# Designing a minibinder against a YopX domain protein

The site on this target, a YopX protein domain-containing protein from Alphaproteobacteria, posed a problem of mixed chemistry. Its helices and loops placed hydrophobic side chains among arginines, acids and small polar groups. A binder had to cover the greasy parts while compensating any polar group that it cut off from water.

Target sequence: MNLIYPINFVGHDEWMESGYEPKLAHGDVITRDGEVLGNWRVVDYDHEDEYSSGQFEFLLDGESVVKFAEGFAMLDVRTSRGLALSNLTRTIREWHENE

Starting minibinder, 93 residues: SILTPEEVKEKAKEALKEIKKEAKNPSELLKMFGQFALKLLLDQLAAGASTEELKKAHEPLAEVILSEDGDAKDLMAGVKAEMEARDARKRAQ

Backbone model:
Amino acid sequence: MNLIYPINFVGHDEWMESGYEPKLAHGDVITRDGEVLGNWRVVDYDHEDEYSSGQFEFLLDGESVVKFAEGFAMLDVRTSRGLALSNLTRTIREWHENE
Amino acid sequence: SILTPEEVKEKAKEALKEIKKEAKNPSELLKMFGQFALKLLLDQLAAGASTEELKKAHEPLAEVILSEDGDAKDLMAGVKAEMEARDARKRAQ
């Protein structure tokens, strides 16, 4: 599949389709051209609670320090997660474009 | 009543115009548009829209905001997922 977005969270769709399995709540963050910038993960969520809050995190390759993060809230959780991911995507893209 | 995709698109353009006057940054703009889009879709559901009609309403909403901000992809996926969950719950009753 050809990538159309500047920043892509590899494995995110699979995580959602699995019912938010913890083992799948991570992956590479890549550009349209396939450059790996780092990785994403979701923390502080209860996957057995479809209304759980949580936090998306972005880390540079090989680092344990969170570079960027966006939390999502329980109310309208699916929309809030989508918004959080959109915001994190913008932050990563803007940082990458200004490197 | 149930809006056509064309009517949804026009309402989305009008809403986006007003949101742009008030939003202070791109994150606030996306939040405001997501709230508008979800409310519109849930109003359609309450008015009796079918699953197919809801999908047809979501498409122009996504088109309008993605033209303004390509980073809106995940917001609009979230709006769609919330709509689908509410639709499924209603159909189970």

All structures and outcomes described here were predicted by computation, and none was measured in a laboratory. Each round applied its substitutions to the best design so far.

## 1. S27N + K31Y

S27N + K31Y, both in the binder's second helix, scored below the starting design. Neither version settled into a reliable position on the target, so there were no contacts to explain the decline. The starting design was kept.

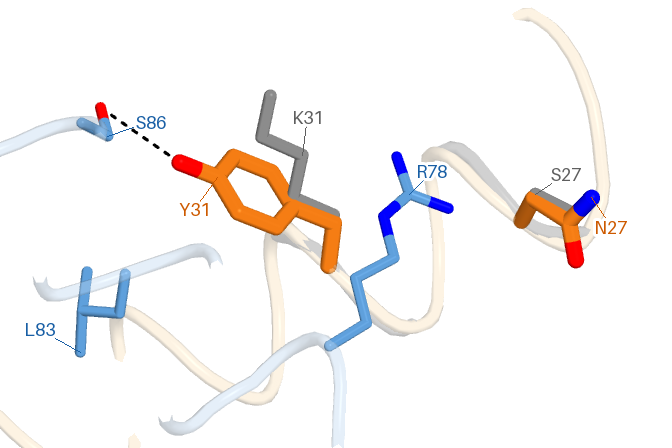
S27N + K31Y near target R78, L83 and S86, with the old binder laid onto the new pose; old side chains are gray, new ones orange and target residues blue. Throughout, dashed lines are the polar contacts of just the one model drawn; only those that persist from model to model count as bonds in the text.

## 2. K31E + D74Y

With K31E + D74Y, the binder scored far above the start and became the best design so far. It now had a well-defined placement. Binder E31, in helix 2, rested against target L83. In helix 4, binder Y74 nestled among target F9, H12, G82 and L85 and hydrogen-bonded to the backbone of F9, while its own backbone bonded to target S86.

Tyrosine plausibly suited this spot because it offered a broad ring for packing, which aspartate lacked, along with a polar tip. Exchanging lysine for glutamate may also have helped near an arginine-rich surface. The two effects could not be separated, and both substitutions were carried forward.

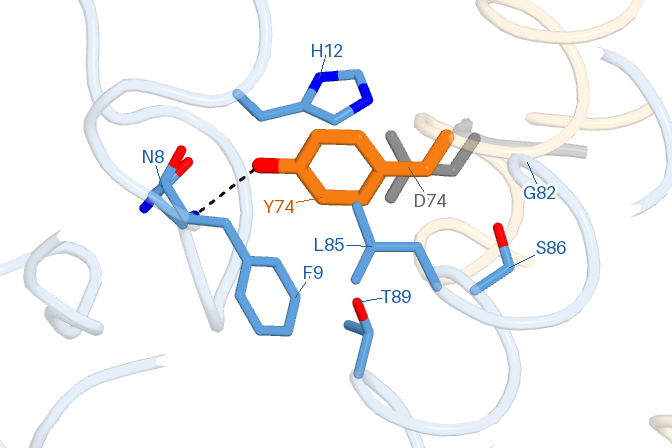
D74Y among target N8, F9, H12, G82, L85, S86 and T89.

## 3. D69K

D69K, in the loop before binder helix 4, scored about level with the best design so far and was not kept. The aspartate had formed a salt bridge with target R90, whereas the lysine found no lasting partner. A bridge between binder R89 and target E50 also disappeared. Neither pairing seemed essential, perhaps because water competes well for exposed charges.

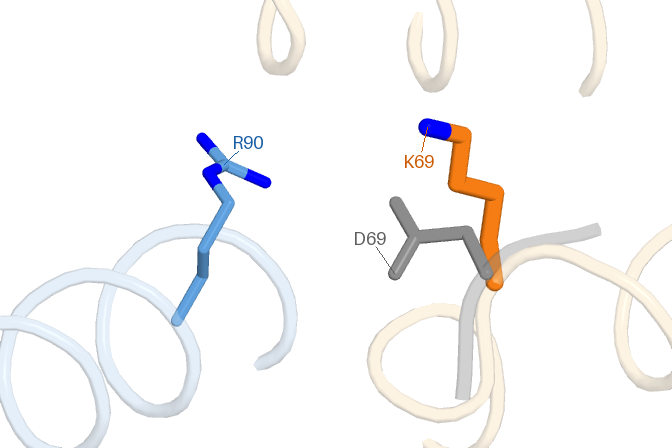
D69K beside target R90.

## 4. V79Y

The helix 4 substitution V79Y scored far below the best design so far. Valine and tyrosine both lay against target T79, but contacts shifted elsewhere. Binder L38 and E82 stopped packing against target D76, and binder D71 lost its salt bridge to target R90. New contacts from binder S27 to target R90 and from binder D71 to target R93 did not compensate. The larger ring probably nudged the binder out of position, and valine stayed.

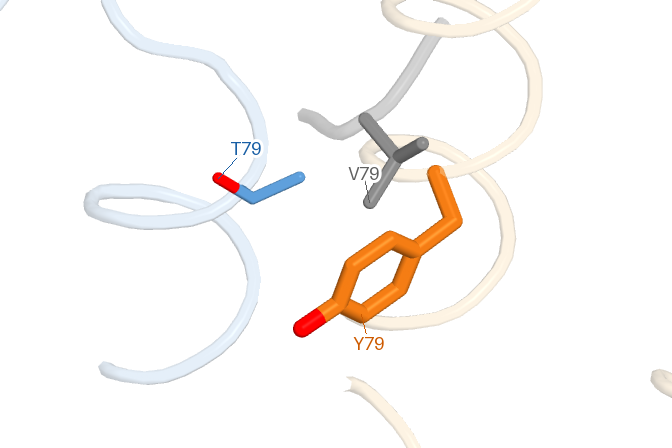
V79Y next to target T79.

## 5. S27L + E82D

S27L + E82D scored far below the best design so far and was discarded. In helix 2, binder S27 had hydrogen-bonded to target N87. In helix 4, binder E82 had engaged target R78 through packing, a salt bridge and a hydrogen bond to its backbone, despite lying against the like-charged target D76.

The variant had no dependable placement. Leucine could not supply the serine's side-chain hydrogen bond, and the shorter aspartate may have reached the arginine poorly. Either substitution could have been responsible.

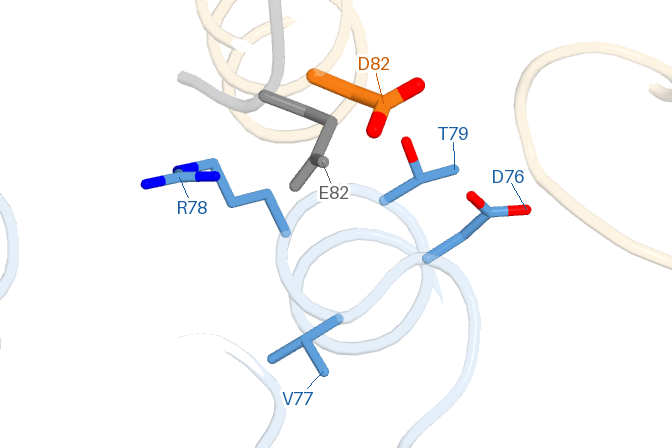
E82D with target D76, V77, R78 and T79.

## 6. L30P + K73I

Combining L30P + K73I gave a variant that scored far below the best design so far. Binder L30 had only grazed target L83, S86 and R90, and proline kept just the brush with R90. At binder position 73, isoleucine preserved the packing against target Y5 but gave up lysine's hydrogen bond to target N8.

Binder D71 gained contact with target R93, but binder P26 left target R90, binder S27 lost its bond to target N87, and binder E82 no longer packed against target R78. Proline may have distorted helix 2, although the missing bond to N8 could also have mattered. Neither substitution was retained.

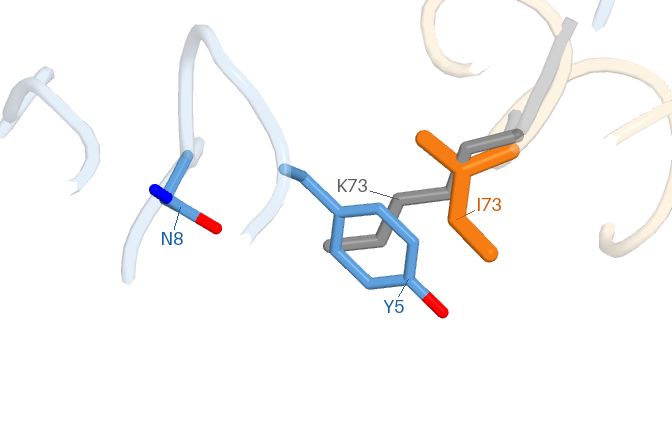
K73I alongside target Y5 and N8.

## 7. P26Y + L75K

P26Y + L75K scored far below the best design so far, which remained unchanged. Binder P26 had leaned on target R90. Binder L75, in helix 4, had covered target L83 while its backbone hydrogen-bonded to target S86 and the backbone of G82. The variant could not be placed with confidence. Burying a lysine charge in that close, partly hydrophobic contact was probably costly, but the bulky tyrosine in helix 2 was not tested separately.

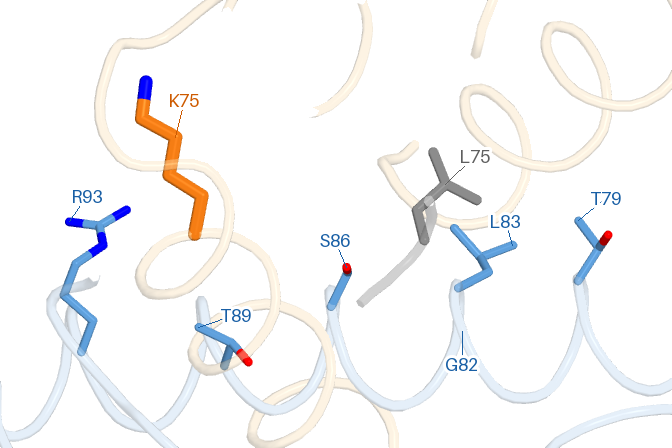
L75K with target T79, G82, L83, S86, T89 and R93, the variant laid onto the earlier design's pose.

## 8. K73L + G78Q

The helix 4 pair K73L + G78Q scored far below the best design so far and was dropped. Like isoleucine before it, binder L73 touched target Y5 without bonding to target N8. Binder G78 had made only faint contact with target R78, T79 and G82, whereas glutamine pressed against R78 and G82.

Binder Y74 gained packing with target Y5 and T89, as did binder L75 with target G82. However, binder P26, L38 and D71 lost theirs with target R90, D76 and T89, respectively. Crowding at the former glycine, the lost hydrogen bond or both may have outweighed the added contacts.

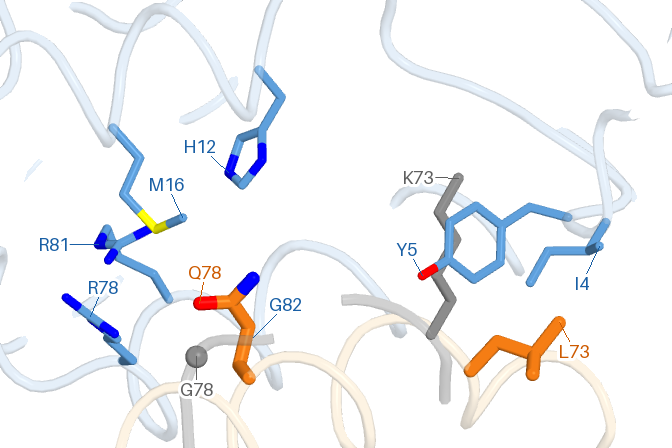
K73L + G78Q with target I4, Y5, H12, M16, R78, R81 and G82.

## 9. A72Y + E82Y

A72Y + E82Y, both in helix 4, scored far below the best design so far and went no further. Binder A72 had just reached target S86, and binder E82 had been paired with target R78. With both tyrosines present, no reliable binding arrangement emerged. As in round 5, this suggested that the glutamate mattered, though a second substitution again clouded the reading.

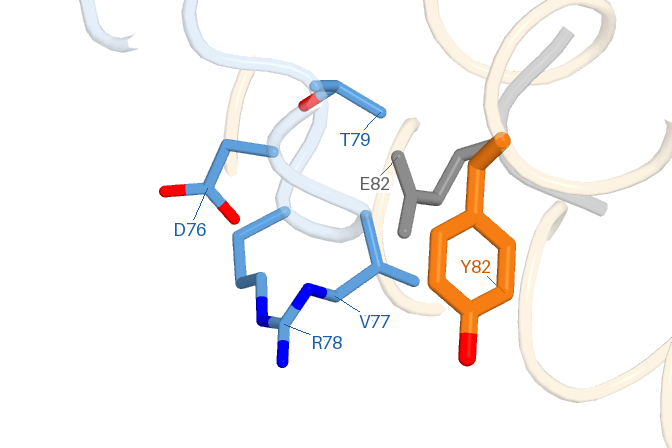
E82Y near target D76, V77, R78 and T79.

## 10. L38K + Y74A

The binder carrying L38K + Y74A scored far below the best design so far and was set aside. It no longer had a trustworthy placement. Alanine removed the ring that had fitted among target F9, H12, G82 and L85, along with its hydrogen-bonding hydroxyl. Binder L38, in helix 2, had rested on target D76, where a lysine might have seemed complementary. Losing the tyrosine was a plausible cause, but the lysine could have contributed.

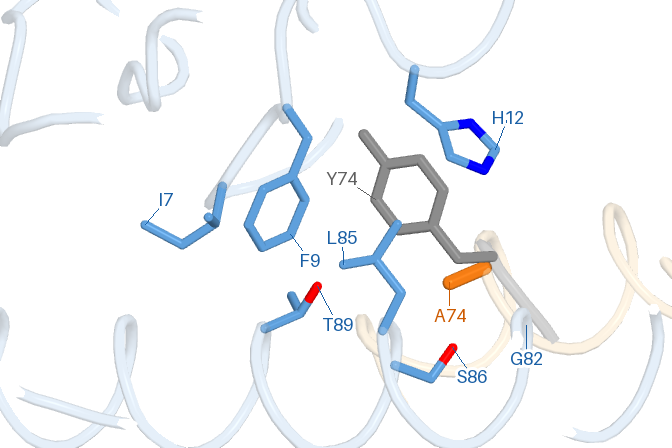
Y74A with target I7, F9, H12, G82, L85, S86 and T89, the variant laid onto the earlier design's pose.

## 11. L38F

On its own, L38F scored far below the best design so far, so leucine remained. Phenylalanine lay against target D76 just as leucine had, and binder S27 gained a hydrogen bond to target R90. These contacts did not explain so large a drop.

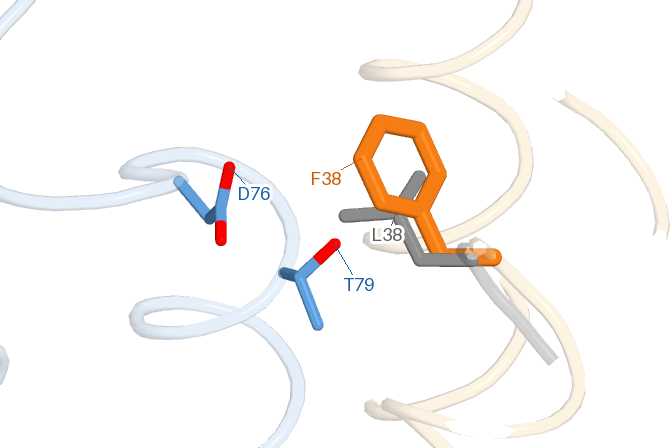
L38F beside target D76 and T79.

## 12. G70P + A77I

G70P + A77I scored far above the best design so far, and both substitutions were carried forward. Binder A77 had scarcely reached target M16, whereas isoleucine packed against it. At binder position 70, glycine and proline alike only skimmed target Y5. Binder D71 gained packing with target R93, and the bridge from binder R89 to target E50 was lost.

Isoleucine offered more hydrophobic surface to the methionine. Proline, often disruptive within a helix, sat here at the very start of helix 4, where it may have steadied the backbone. Either effect, or both, could have produced the gain.

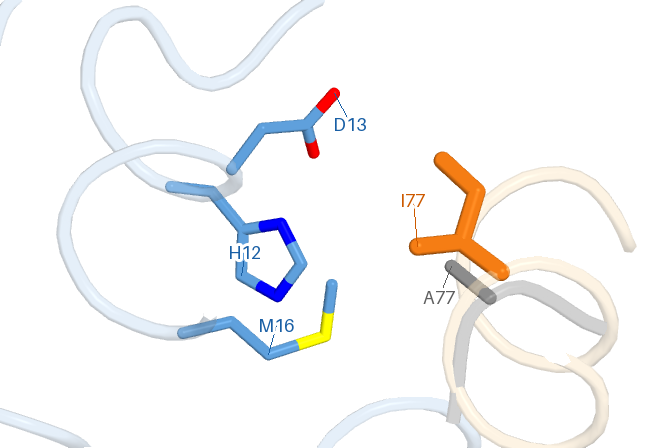
A77I with target H12, D13 and M16.

## 13. E68H + K90F

E68H + K90F scored roughly even with the best design so far and was not adopted. Neither binder position, 68 in helix 3 or 90 in helix 4, made persistent contact with the target before or after. That was consistent with their tolerating large changes in chemistry.

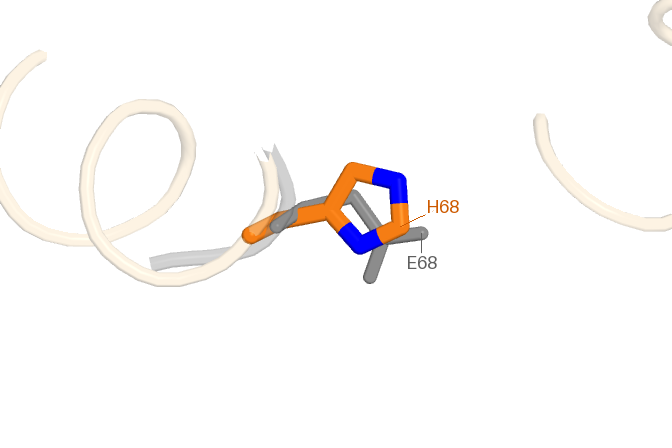
E68H on the binder, with no target residue close enough to be drawn.

## 14. L38E

L38E scored above the best design so far and took its place. The leucine's packing against target D76 gave way to a hydrogen bond from glutamate to target T79. The gain came even though binder L66, Y74 and I77 lost packing with target Y5, G82 and M16, respectively.

This polar patch apparently suited a hydrogen-bond acceptor better than leucine or phenylalanine. Judging by the target's aspartate alone would have argued against an acid, but the flexible side chain found a different partner.

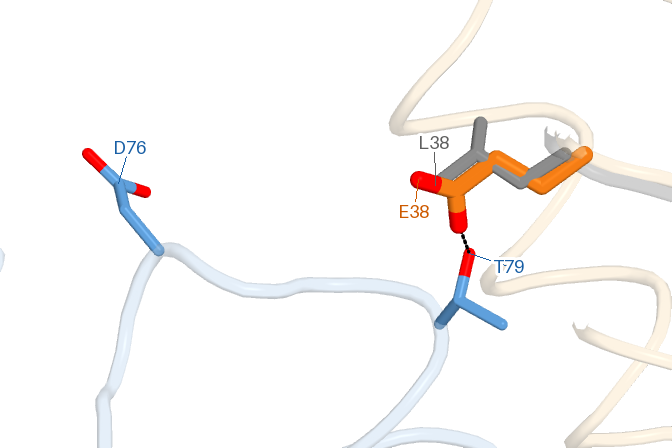
L38E beside target D76 and T79.

## 15. G78D

The single substitution G78D scored far below the best design so far and was rejected. Where glycine had lightly touched target R78 and T79, aspartate packed against target T79 and G82, bonded to the backbone of G82 and formed a salt bridge with target R81.

In exchange, binder E38 lost its bond to target T79, while target R78 lost both its packing with binder A81 and its backbone bond to binder E82. Together with round 8, this suggested that glycine let the helices approach closely, and that a side chain here disturbed more useful contacts than it supplied.

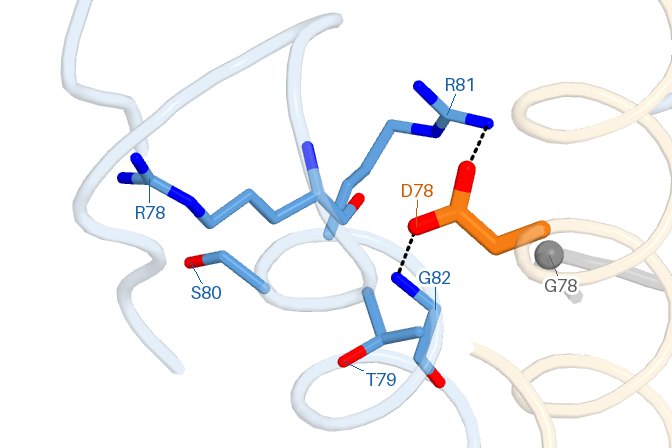
G78D with target R78, T79, S80, R81 and G82.

## 16. L61I

L61I, in binder helix 3, scored on a par with the best design so far and was not kept. Neither side chain maintained contact with the target, and the conservative exchange apparently mattered little.

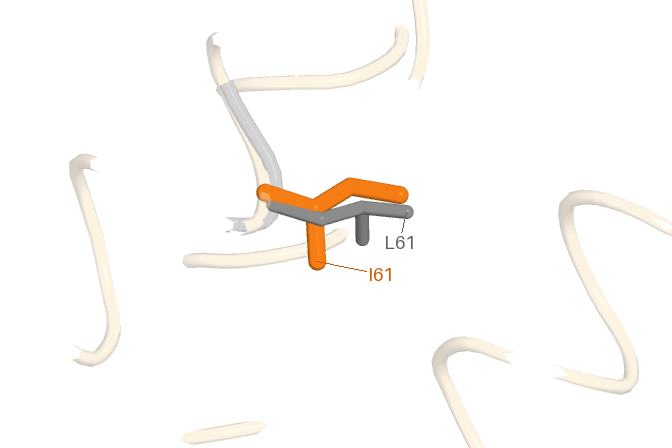
L61I on the binder, with no target residue near enough to appear.

## The final design and what the target favored

The best design overall came from round 14. It carried K31E + L38E + G70P + D74Y + A77I, scored far above the start and had a confidently predicted interface.

Final sequence: SILTPEEVKEKAKEALKEIKKEAKNPSELLEMFGQFAEKLLLDQLAAGASTEELKKAHEPLAEVILSEDPDAKYLMIGVKAEMEARDARKRAQ

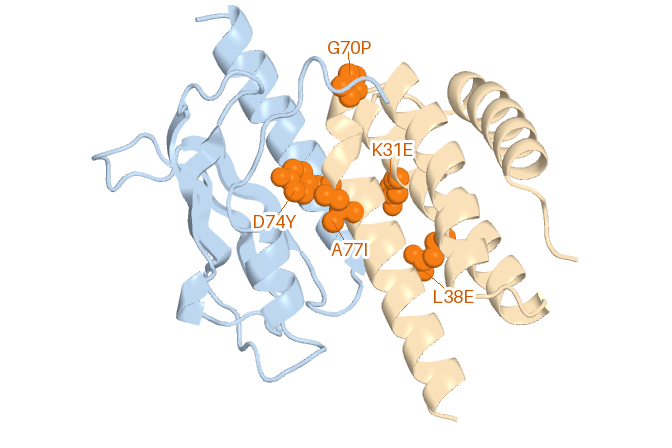
The whole final complex, with the target pale blue, the binder pale orange and side chains that differ from the start as orange spheres.

The predictions favored an interface carried mainly by binder helix 4. At its center, tyrosine at 74 met target F9, H12 and L85, leucine at 75 covered target L83, and the binder backbone hydrogen-bonded to target G82 and S86. Acids flanked this center, with binder D71 paired to target R90 and R93, and binder E82 to target R78. Lysine at binder 73 supplied a hydrogen bond to target N8. Binder P70 and I77 were favored as a pair, although in the final model it was binder A81 that packed against target M16.

Helix 2 gave support, with binder P26 against target R90, binder S27 bonded to target N87 and binder E31 against target L83. At binder 38, the preferred side chain was a glutamate able to bond with target T79.

The clearest things to avoid, each disfavored in the predictions on its own, were phenylalanine at binder 38, aspartate in place of binder G78 and tyrosine in place of binder V79. Paired substitutions also argued, less directly, against replacing binder K73, Y74, L75 or E82, or putting proline at binder 30. Overall, the predictions favored compact residues where the helices met, an aromatic anchor with a polar tip, and acids within reach of the target's arginines.